Q: What chemical problem does the surface of this Methyltransferase family protein, from Bacillota, pose for an 85-residue minibinder? These are the two chains.
Target sequence: MSIEVIQGNALNLSIIEDKSYDIVLCFGHLYHLSKMEDRIKCISEVKRVCKDNGKMFFAFISNDMVITTETFLYNPNFLLEDSYNHKTFKVVDFPFIFHTVDDCRKLLKDSELNIISEVAADGLSELLQDKINKMDDESYEQWLIYHFYCCEKPEFLGTSNHLLFVAEK
Starting binder sequence: DDDDEFVVKVDDDGNFVAALNRKRRRRRDDDDDDDEEELYEFLLKLARKIRRASGGDDDDDDDDDSSRYFFVYDRSIARYILKYL

Backbone model:
């Protein structure tokens, strides 16, 4: 098993032939590309290199959990600042492009992809980091089991900092 | 070997597309449990590399080497890649 690392513009995967891979991972781009058209172009290239029966993985950062984690971990004044629209709760696109769960669904469905998993990839882990980092090993393993019980439940998606979507053509 | 190859494309900001091709199952030897464990450990290392590369963010916490809360994310990534591989 070998890994090739190719430095280049991820919006242009021209070195890779159509329908070449069983699994394609797209991490970082959808929360760094500020233009919707660039995000759509990125998804189009991911689709192109994926085999017809392949799976595509897309990472997002959740708009809604950011307000909680910023407030309680990093900036206690976040709720009083213009860091997000206080009527719509859209967080300003800096340093990342944040998506709600519905934003993620719409983007992938508009790209004609069939979503097969929606995953709360880390759940509350960042918010609870001080407590999680102090857990003994046995408790931590039980916490992970509980996390995996929760992570595909729709009611837990909006309180996860990172979202993972798995799709197929 | 050629059937189990990974291509990782990283831009100047550390954003990340990785492509995996695993067409061939083991047809000869029957130690499937040991091989699946090795694959899972590899996927955990890949998930950590992906998380670190795709951050692109200079505000990253300086505890990235041993903070077990980060590992919840890595485990989720590895689990779901293994599920669909």
């Amino acid at each position: 098993m070998s890994i090739e690392v190719i430095q280049g513009n991820a919006l242009n995967l021209s070195i890779i032939e159509d329908k070449s891979y069983d699994i394609v991972l797209c991490f970082g781009h959808l929360y760094h590309l500020s233009k919707m058209e660039d995000r759509i172009k990125c998804i189009s290239e991911v689709k192109r290199v994926c085999k017809d029966n392949g799976k595509m993985f897309f990472a997002f950062i959740s708009n809604d959990m950011v307000i909680t984690t910023e407030t309680f971990l990093y900036n206690p004044n976040f709720l009083l600042e213009d860091s997000y629209n206080h009527k719509t709760f859209k967080v300003v696109d800096f340093p990342f492009i944040f998506h709600t769960v519905d934003d993620c669904r719409k983007l992938l469905k508009d790209s004609e992809l069939n979503i097969i998993s929606e995953v709360a990839a880390d759940g509350l882990s960042e918010l609870l980091q001080d407590k999680i980092n102090k857990m003994d090993d046995e408790s931590y393993e039980q916490w992970l089991i509980y996390h995996f019980y929760c992570c595909e439940k729709p009611e837990f998606l909006g309180t996860s900092n990172h979202l993972l979507f798995v799709a197929e053509k | 070997d050629d059937d189990d190859e990974f291509v990782v494309k990283v831009d100047d900001d550390g954003n990340f597309v990785a492509a995996l091709n695993r067409k061939r199952r083991r047809r000869r030897d029957d130690d499937d449990d040991d091989d699946e464990e090795e694959l899972y450990e590899f996927l955990l290392k890949l998930a950590r590399k992906i998380r670190r590369a795709s951050g692109g963010d200079d505000d990253d916490d300086d505890d990235d080497d041993s903070s077990r809360y980060f590992f919840v994310y890595d485990r989720s990534i590895a689990r779901y890649i293994l599920k669909y591989l």

A: It asks for two kinds of contact at once. Part of the site is strand, including S2 to Q7 and D22 to F27, where a binder strand can pair backbone to backbone while its side chains meet I3, V5, I23 and L25. The rest is largely helix and loop, where greasy residues such as L144 and F148 sit among charged ones such as D137 and E152. A binder therefore has to bury oily side chains without stranding a charge, and place its own charges opposite the target's. The starting design meets this with two strands and a long second helix. Everything here, structures and outcomes alike, is computed: a model generates each interface and the effect on binding is predicted from it, not measured.

Q: The first mutation is L39A, in the binder's helix 1. What does trimming that side chain do?

A: The modelled interaction is essentially unchanged, so the starting design remains the working design. L39 only grazes the target's M1, and A39 does the same. A leucine with so little to hold probably has little to lose. A few backbone H-bonds from binder strand 1 to S2 and Q7 also drop out of the model, without a visible cost.

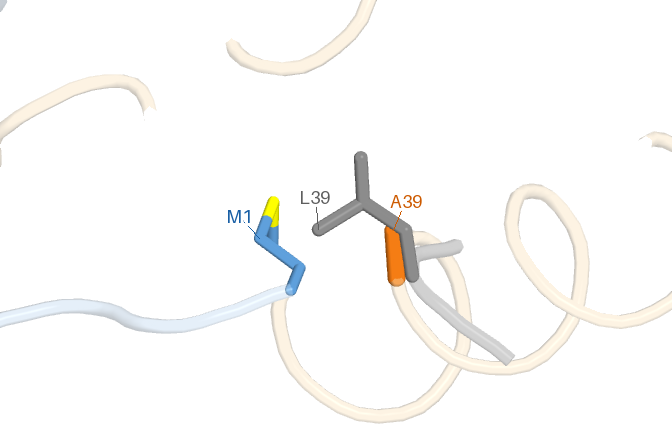
L39A in the binder's helix 1, near the target's M1; old side chain gray, new one orange, target residues blue. The close-ups each come from a single predicted structure, whose polar contacts are dashed; a bond that most other predictions lack is treated as absent in the text.

Q: Next is Y84P, near the end of the binder's helix 2. How does proline fare there?

A: The modelled interaction gets far weaker, and Y84 stays. In the working design, Y84 lies against the target's K55, F57, I116, S117 and V166, and its side chain H-bonds to S117. The mutant gives no reliable bound model, so its new contacts can't be read. A likely reason is that proline brings neither the aromatic ring nor the hydroxyl that this mixed pocket uses.

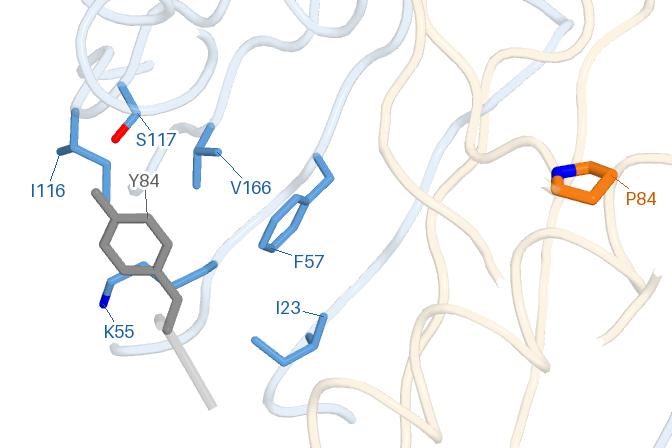
Y84P beside the target's K55, F57, I116, S117 and V166, with the mutant laid onto the earlier design's pose.

Q: Two mutations come together now: N15D, in the loop between the binder's strands, and Y69F, in helix 2. What happens?

A: There is no real change in the modelled interaction, and neither mutation is carried forward. D15 keeps N15's place against the target's G28, H29 and H32, including the H-bond to H32. F69 still covers S125, E126, Q129 and I132, and the H-bond to N133 comes from the binder's backbone, which both residues have. The ring, rather than the hydroxyl, seems to do most of the work at position 69.

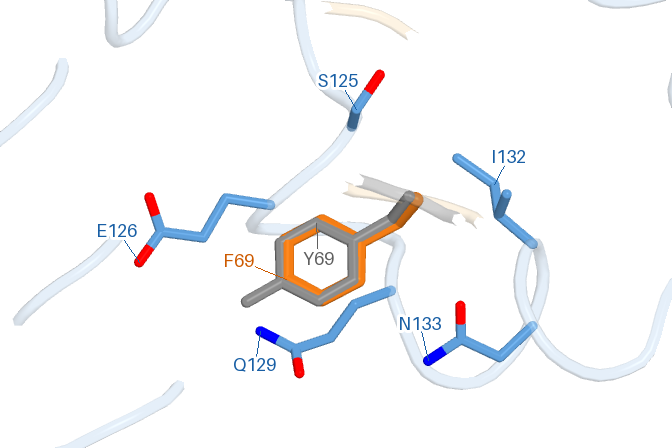
Y69F in the binder's helix 2, facing the target's S125, E126, Q129, I132 and N133.

Q: What about G56N, in a binder loop, together with Y80M, in helix 2?

A: The prediction barely moves, so G56 and Y80 remain. G56 has no steady contact, and N56 merely brushes the target's H162. Y80 packs against V119, C151, E152 and L164 and H-bonds to E152; M80 keeps most of the packing but loses C151 and that H-bond. Methionine is also long and greasy, which may be why it can stand in for the ring.

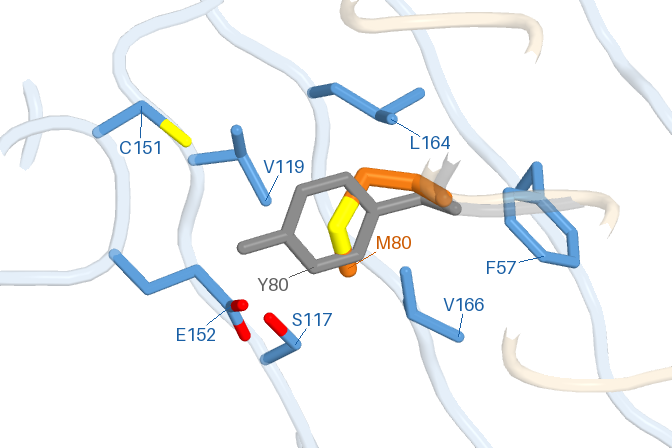
Y80M in the binder's helix 2, among the target's F57, V119, C151, E152 and L164.

Q: I81N and K83Q fall close together in helix 2. How does this pair do?

A: Far weaker, according to the model, so both mutations are dropped. I81 sits against the target's L25 and F57, while K83 forms a salt bridge with E152. With both changed, no trustworthy bound arrangement emerges. Asparagine is a poor match for a greasy pocket, and glutamine has no charge to offer E152. Either loss could matter, and the pair can't say which matters more.

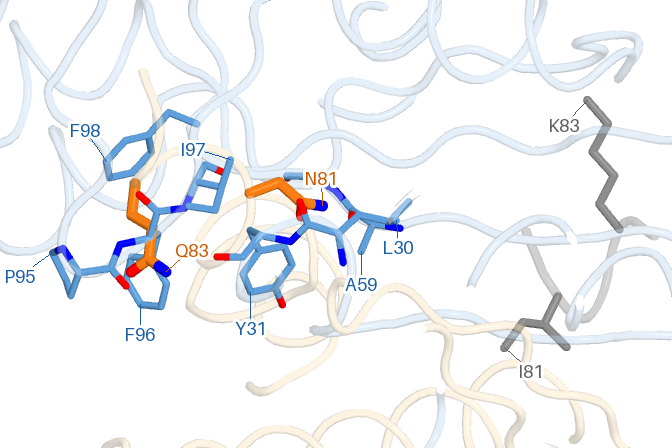
I81N and K83Q, with the mutant laid onto the earlier design's pose; target residues drawn include Y31, A59, F60 and F96.

Q: The next mutation is N21I, in binder strand 2. Does a greasy residue suit that position?

A: Yes: the modelled interaction gets stronger, and N21I joins the working design. N21 lies on the target's Y21 and its side chain H-bonds to the backbone of S20. I21 instead packs on I3, I23 and L25, and its backbone pairs with D22 and I23. The likely gain is a greasy side chain among greasy neighbours. It outweighs some losses at binder F6, whose backbone pairing with S2 and E4 disappears.

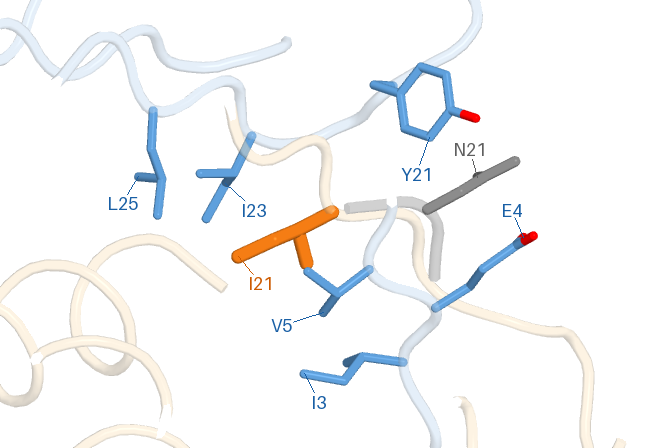
N21I in binder strand 2, near the target's I3, Y21, I23 and L25, with the old binder laid onto the new pose.

Q: With I21 in place, what does D4L do at the start of binder strand 1?

A: The modelled interaction holds level, so D4 is kept for now. D4 hardly meets the target's S2, and L4 finds no steady contact at all. A side chain that touches nothing has little to contribute, whether acidic or greasy. Nearby, F6 recovers its backbone pairing with S2 and E4, but binder F16 loses its packing on H29 and H32.

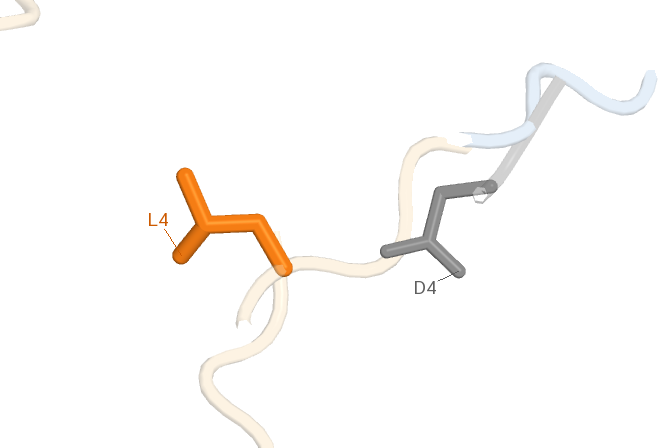
D4L at the start of binder strand 1, with the old binder laid onto the new pose and no target residue close enough to draw.

Q: Y73F removes one hydroxyl from helix 2. Is it missed?

A: Apparently not; the prediction is about the same, and Y73 stays in the working design. Y73 packs on the target's A121, D122 and H162. F73 keeps A121 and H162 but gives up D122. No H-bond is seen from the tyrosine, which fits the idea that the ring matters more than the hydroxyl here.

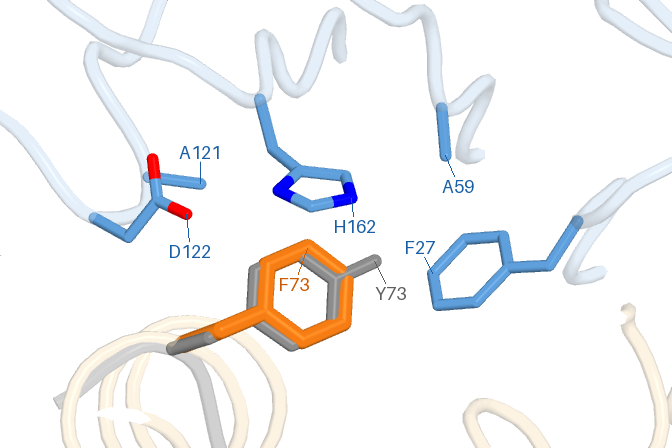
Y73F in the binder's helix 2, beside the target's A121, D122 and H162.

Q: A18L, in binder strand 2, arrives with F71Q, in helix 2. What is the result?

A: The modelled interaction gets stronger, and both mutations are carried forward. At position 18, alanine offers a backbone H-bond to the target's H29; leucine gives that up and packs on L13. At position 71, phenylalanine and glutamine alike only skim Y140. The larger greasy side chain reaching L13 is a plausible source of the gain, but the two mutations are not tested apart.

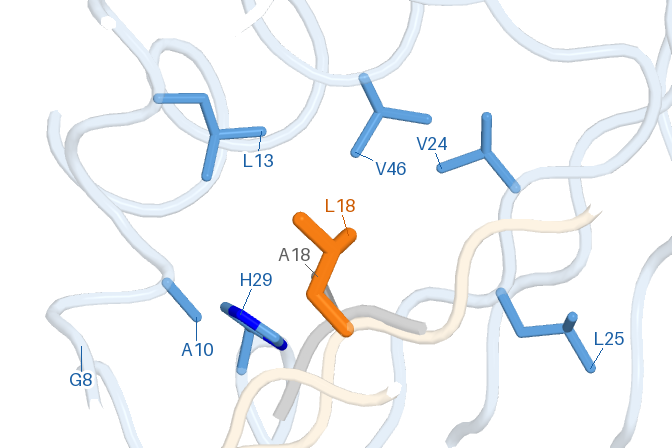
A18L in binder strand 2, near the target's L13, V24, L25 and H29.

Q: D4L returns, this time with A19V in strand 2. Does the company make a difference?

A: This mutant is predicted to bind more strongly, so L4 and V19 both enter the working design. L4 now pairs through its backbone with the target's S2, and F6 regains its own pairing there. V19 keeps exactly what A19 has, packing on L25 and pairing with its backbone. D4L alone changes little in the earlier background, so A19V may contribute, perhaps through valine's extra bulk, but the contacts don't settle it.

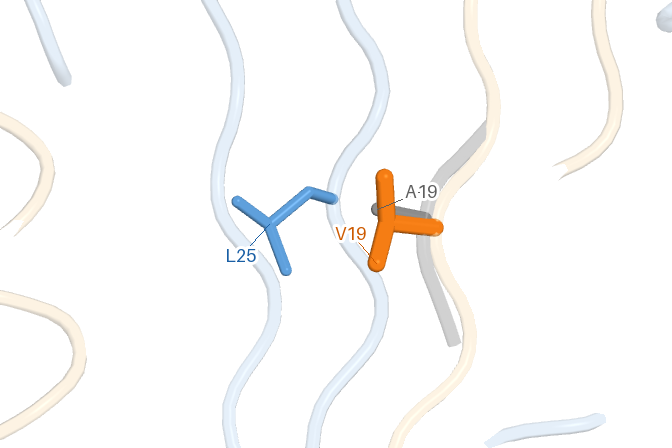
A19V in binder strand 2, against the target's L25.

Q: D2M replaces an acidic residue near the binder's N-terminus. What follows?

A: Hardly anything shifts in the prediction, and D2 remains. The side chain of D2 H-bonds to the backbone of the target's M1, whereas M2 has no steady contact. That H-bond seems to be worth little, perhaps because it sits at the fringe of the interface.

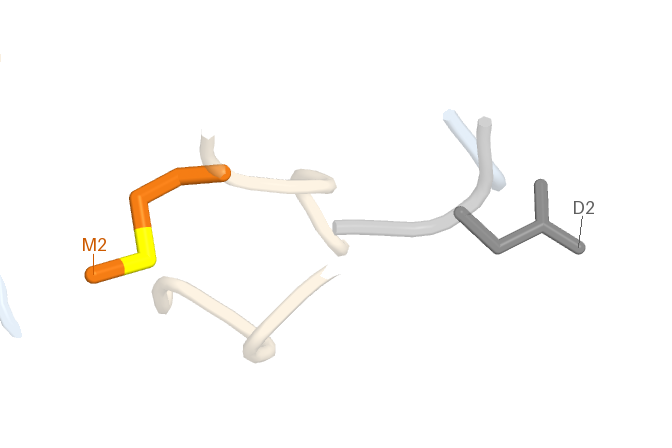
D2M near the binder's N-terminus, with the old binder laid onto the new pose and no target residue close enough to draw.

Q: I21K puts a long, charged side chain at position 21. Can the site take it?

A: Not in this model: the interaction gets far weaker, and I21 stays. I21 packs on the target's I23 and L25 and pairs by backbone with D22 and I23. K21 loses all of that and lies on Y21 instead. A positive charge is probably a poor fit for a greasy patch.

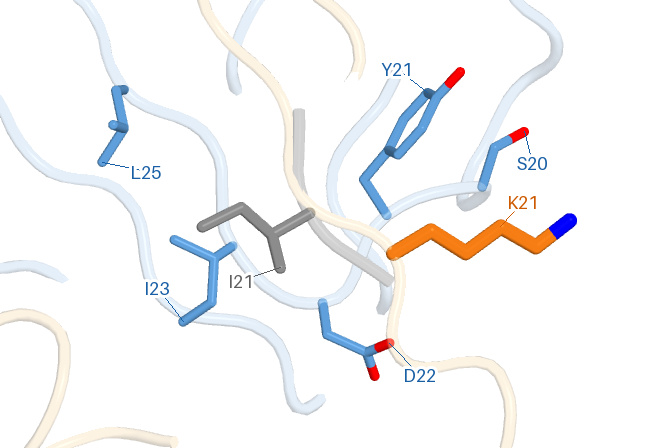
I21K in binder strand 2, near the target's Y21, D22, I23 and L25.

Q: L18A now comes with S76N, in helix 2. How does the mutant compare?

A: It is predicted to be much weaker, and neither mutation is kept. L18 packs on the target's L13; A18 just brushes L25 and H29. S76 packs on A121, with side-chain H-bonds to A121's backbone and to H147. N76 retains those H-bonds but trades the packing on A121 for F148. Lost bulk at 18 and added bulk at 76 are both possible causes, and the pair doesn't separate them.

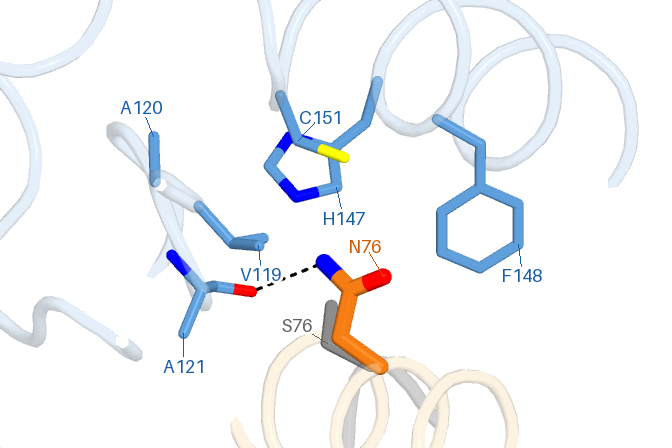
S76N in the binder's helix 2, near the target's A121, H147 and F148.

Q: What of K9F, in strand 1, paired with R68K, in helix 2?

A: The modelled interaction gets weaker, so K9 and R68 remain. F9 still packs on the target's I6, exchanging A10 for G8 and L13. K68 keeps the salt bridge with D137 and the packing on I132 and Y140. Since both positions stay well engaged, the contacts don't explain the loss or show which mutation causes it.

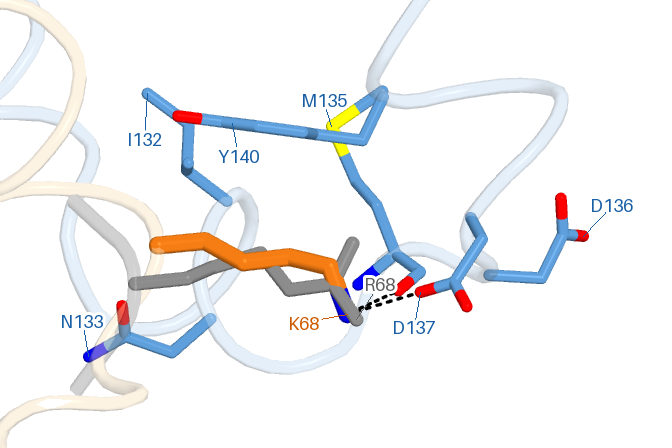
R68K in the binder's helix 2, facing the target's I132, N133, D137 and Y140.

Q: And L39N, in helix 1, with S76T, in helix 2?

A: Weaker again in the prediction, and the working design stands. N39 still touches the target's M1, and T76 keeps the A121 packing and the H-bonds to A121's backbone and H147. The listed contacts offer no clear reason, and the blame can't be assigned to either mutation.

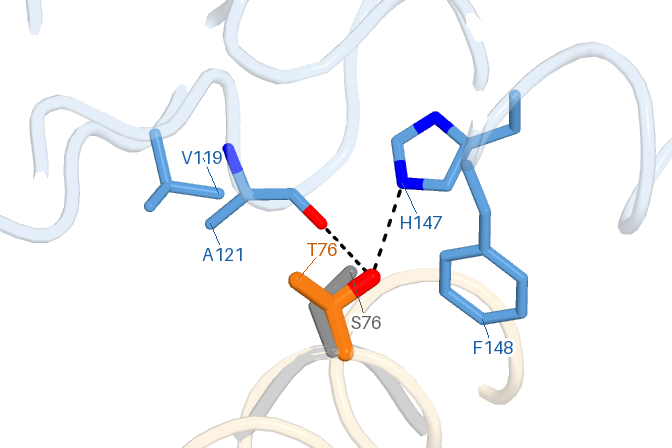
S76T in the binder's helix 2, near the target's A121, H147 and F148.

Q: Which design comes out best overall, then?

A: The one carrying D4L, A18L, A19V, N21I and F71Q, whose modelled interaction is far stronger than the starting design's.
Final binder sequence: DDDLEFVVKVDDDGNFVLVLIRKRRRRRDDDDDDDEEELYEFLLKLARKIRRASGGDDDDDDDDDSSRYFQVYDRSIARYILKYL

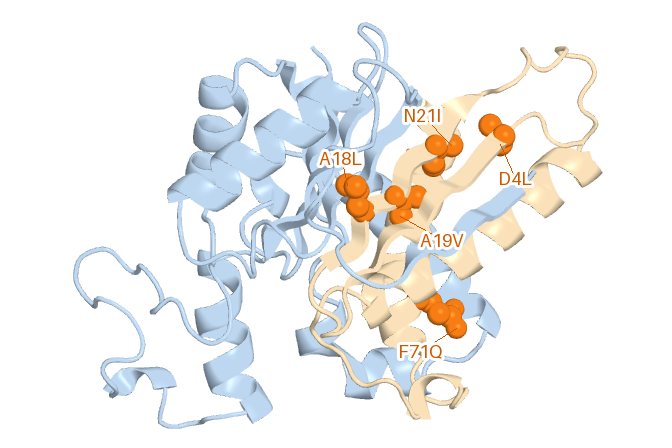
The whole final complex, target pale blue and binder pale orange, with the side chains that differ from the start as orange spheres.

Q: What does this target want from a binder?

A: The predictions favor a greasy strand 2 and a helix 2 that mixes rings, greasy side chains and well-placed charges. The clearest lesson is position 21, tested alone both times: isoleucine suits the target's I23 and L25, asparagine does less well, and lysine is to be avoided. Leucine at 18 and valine at 19 look favorable, though each was tested only alongside another mutation.

In helix 2, position 84 wants tyrosine and not proline. Keeping I81 greasy against L25 and F57, and K83 positive opposite E152, is sensible, though those two were only changed together. Position 73 needs a ring more than a hydroxyl, and 69 seems similar. Position 80 appears to accept a long, greasy methionine. S76 is best left alone, since asparagine and threonine both appear in weaker pairs, as is the K9 and R68 combination, with the cause unresolved in each case.

The fringe is more forgiving: D2M, D4L and L39A each change little on their own. Effort is better spent on the strand and helix positions that meet the target's greasy patches and its acids.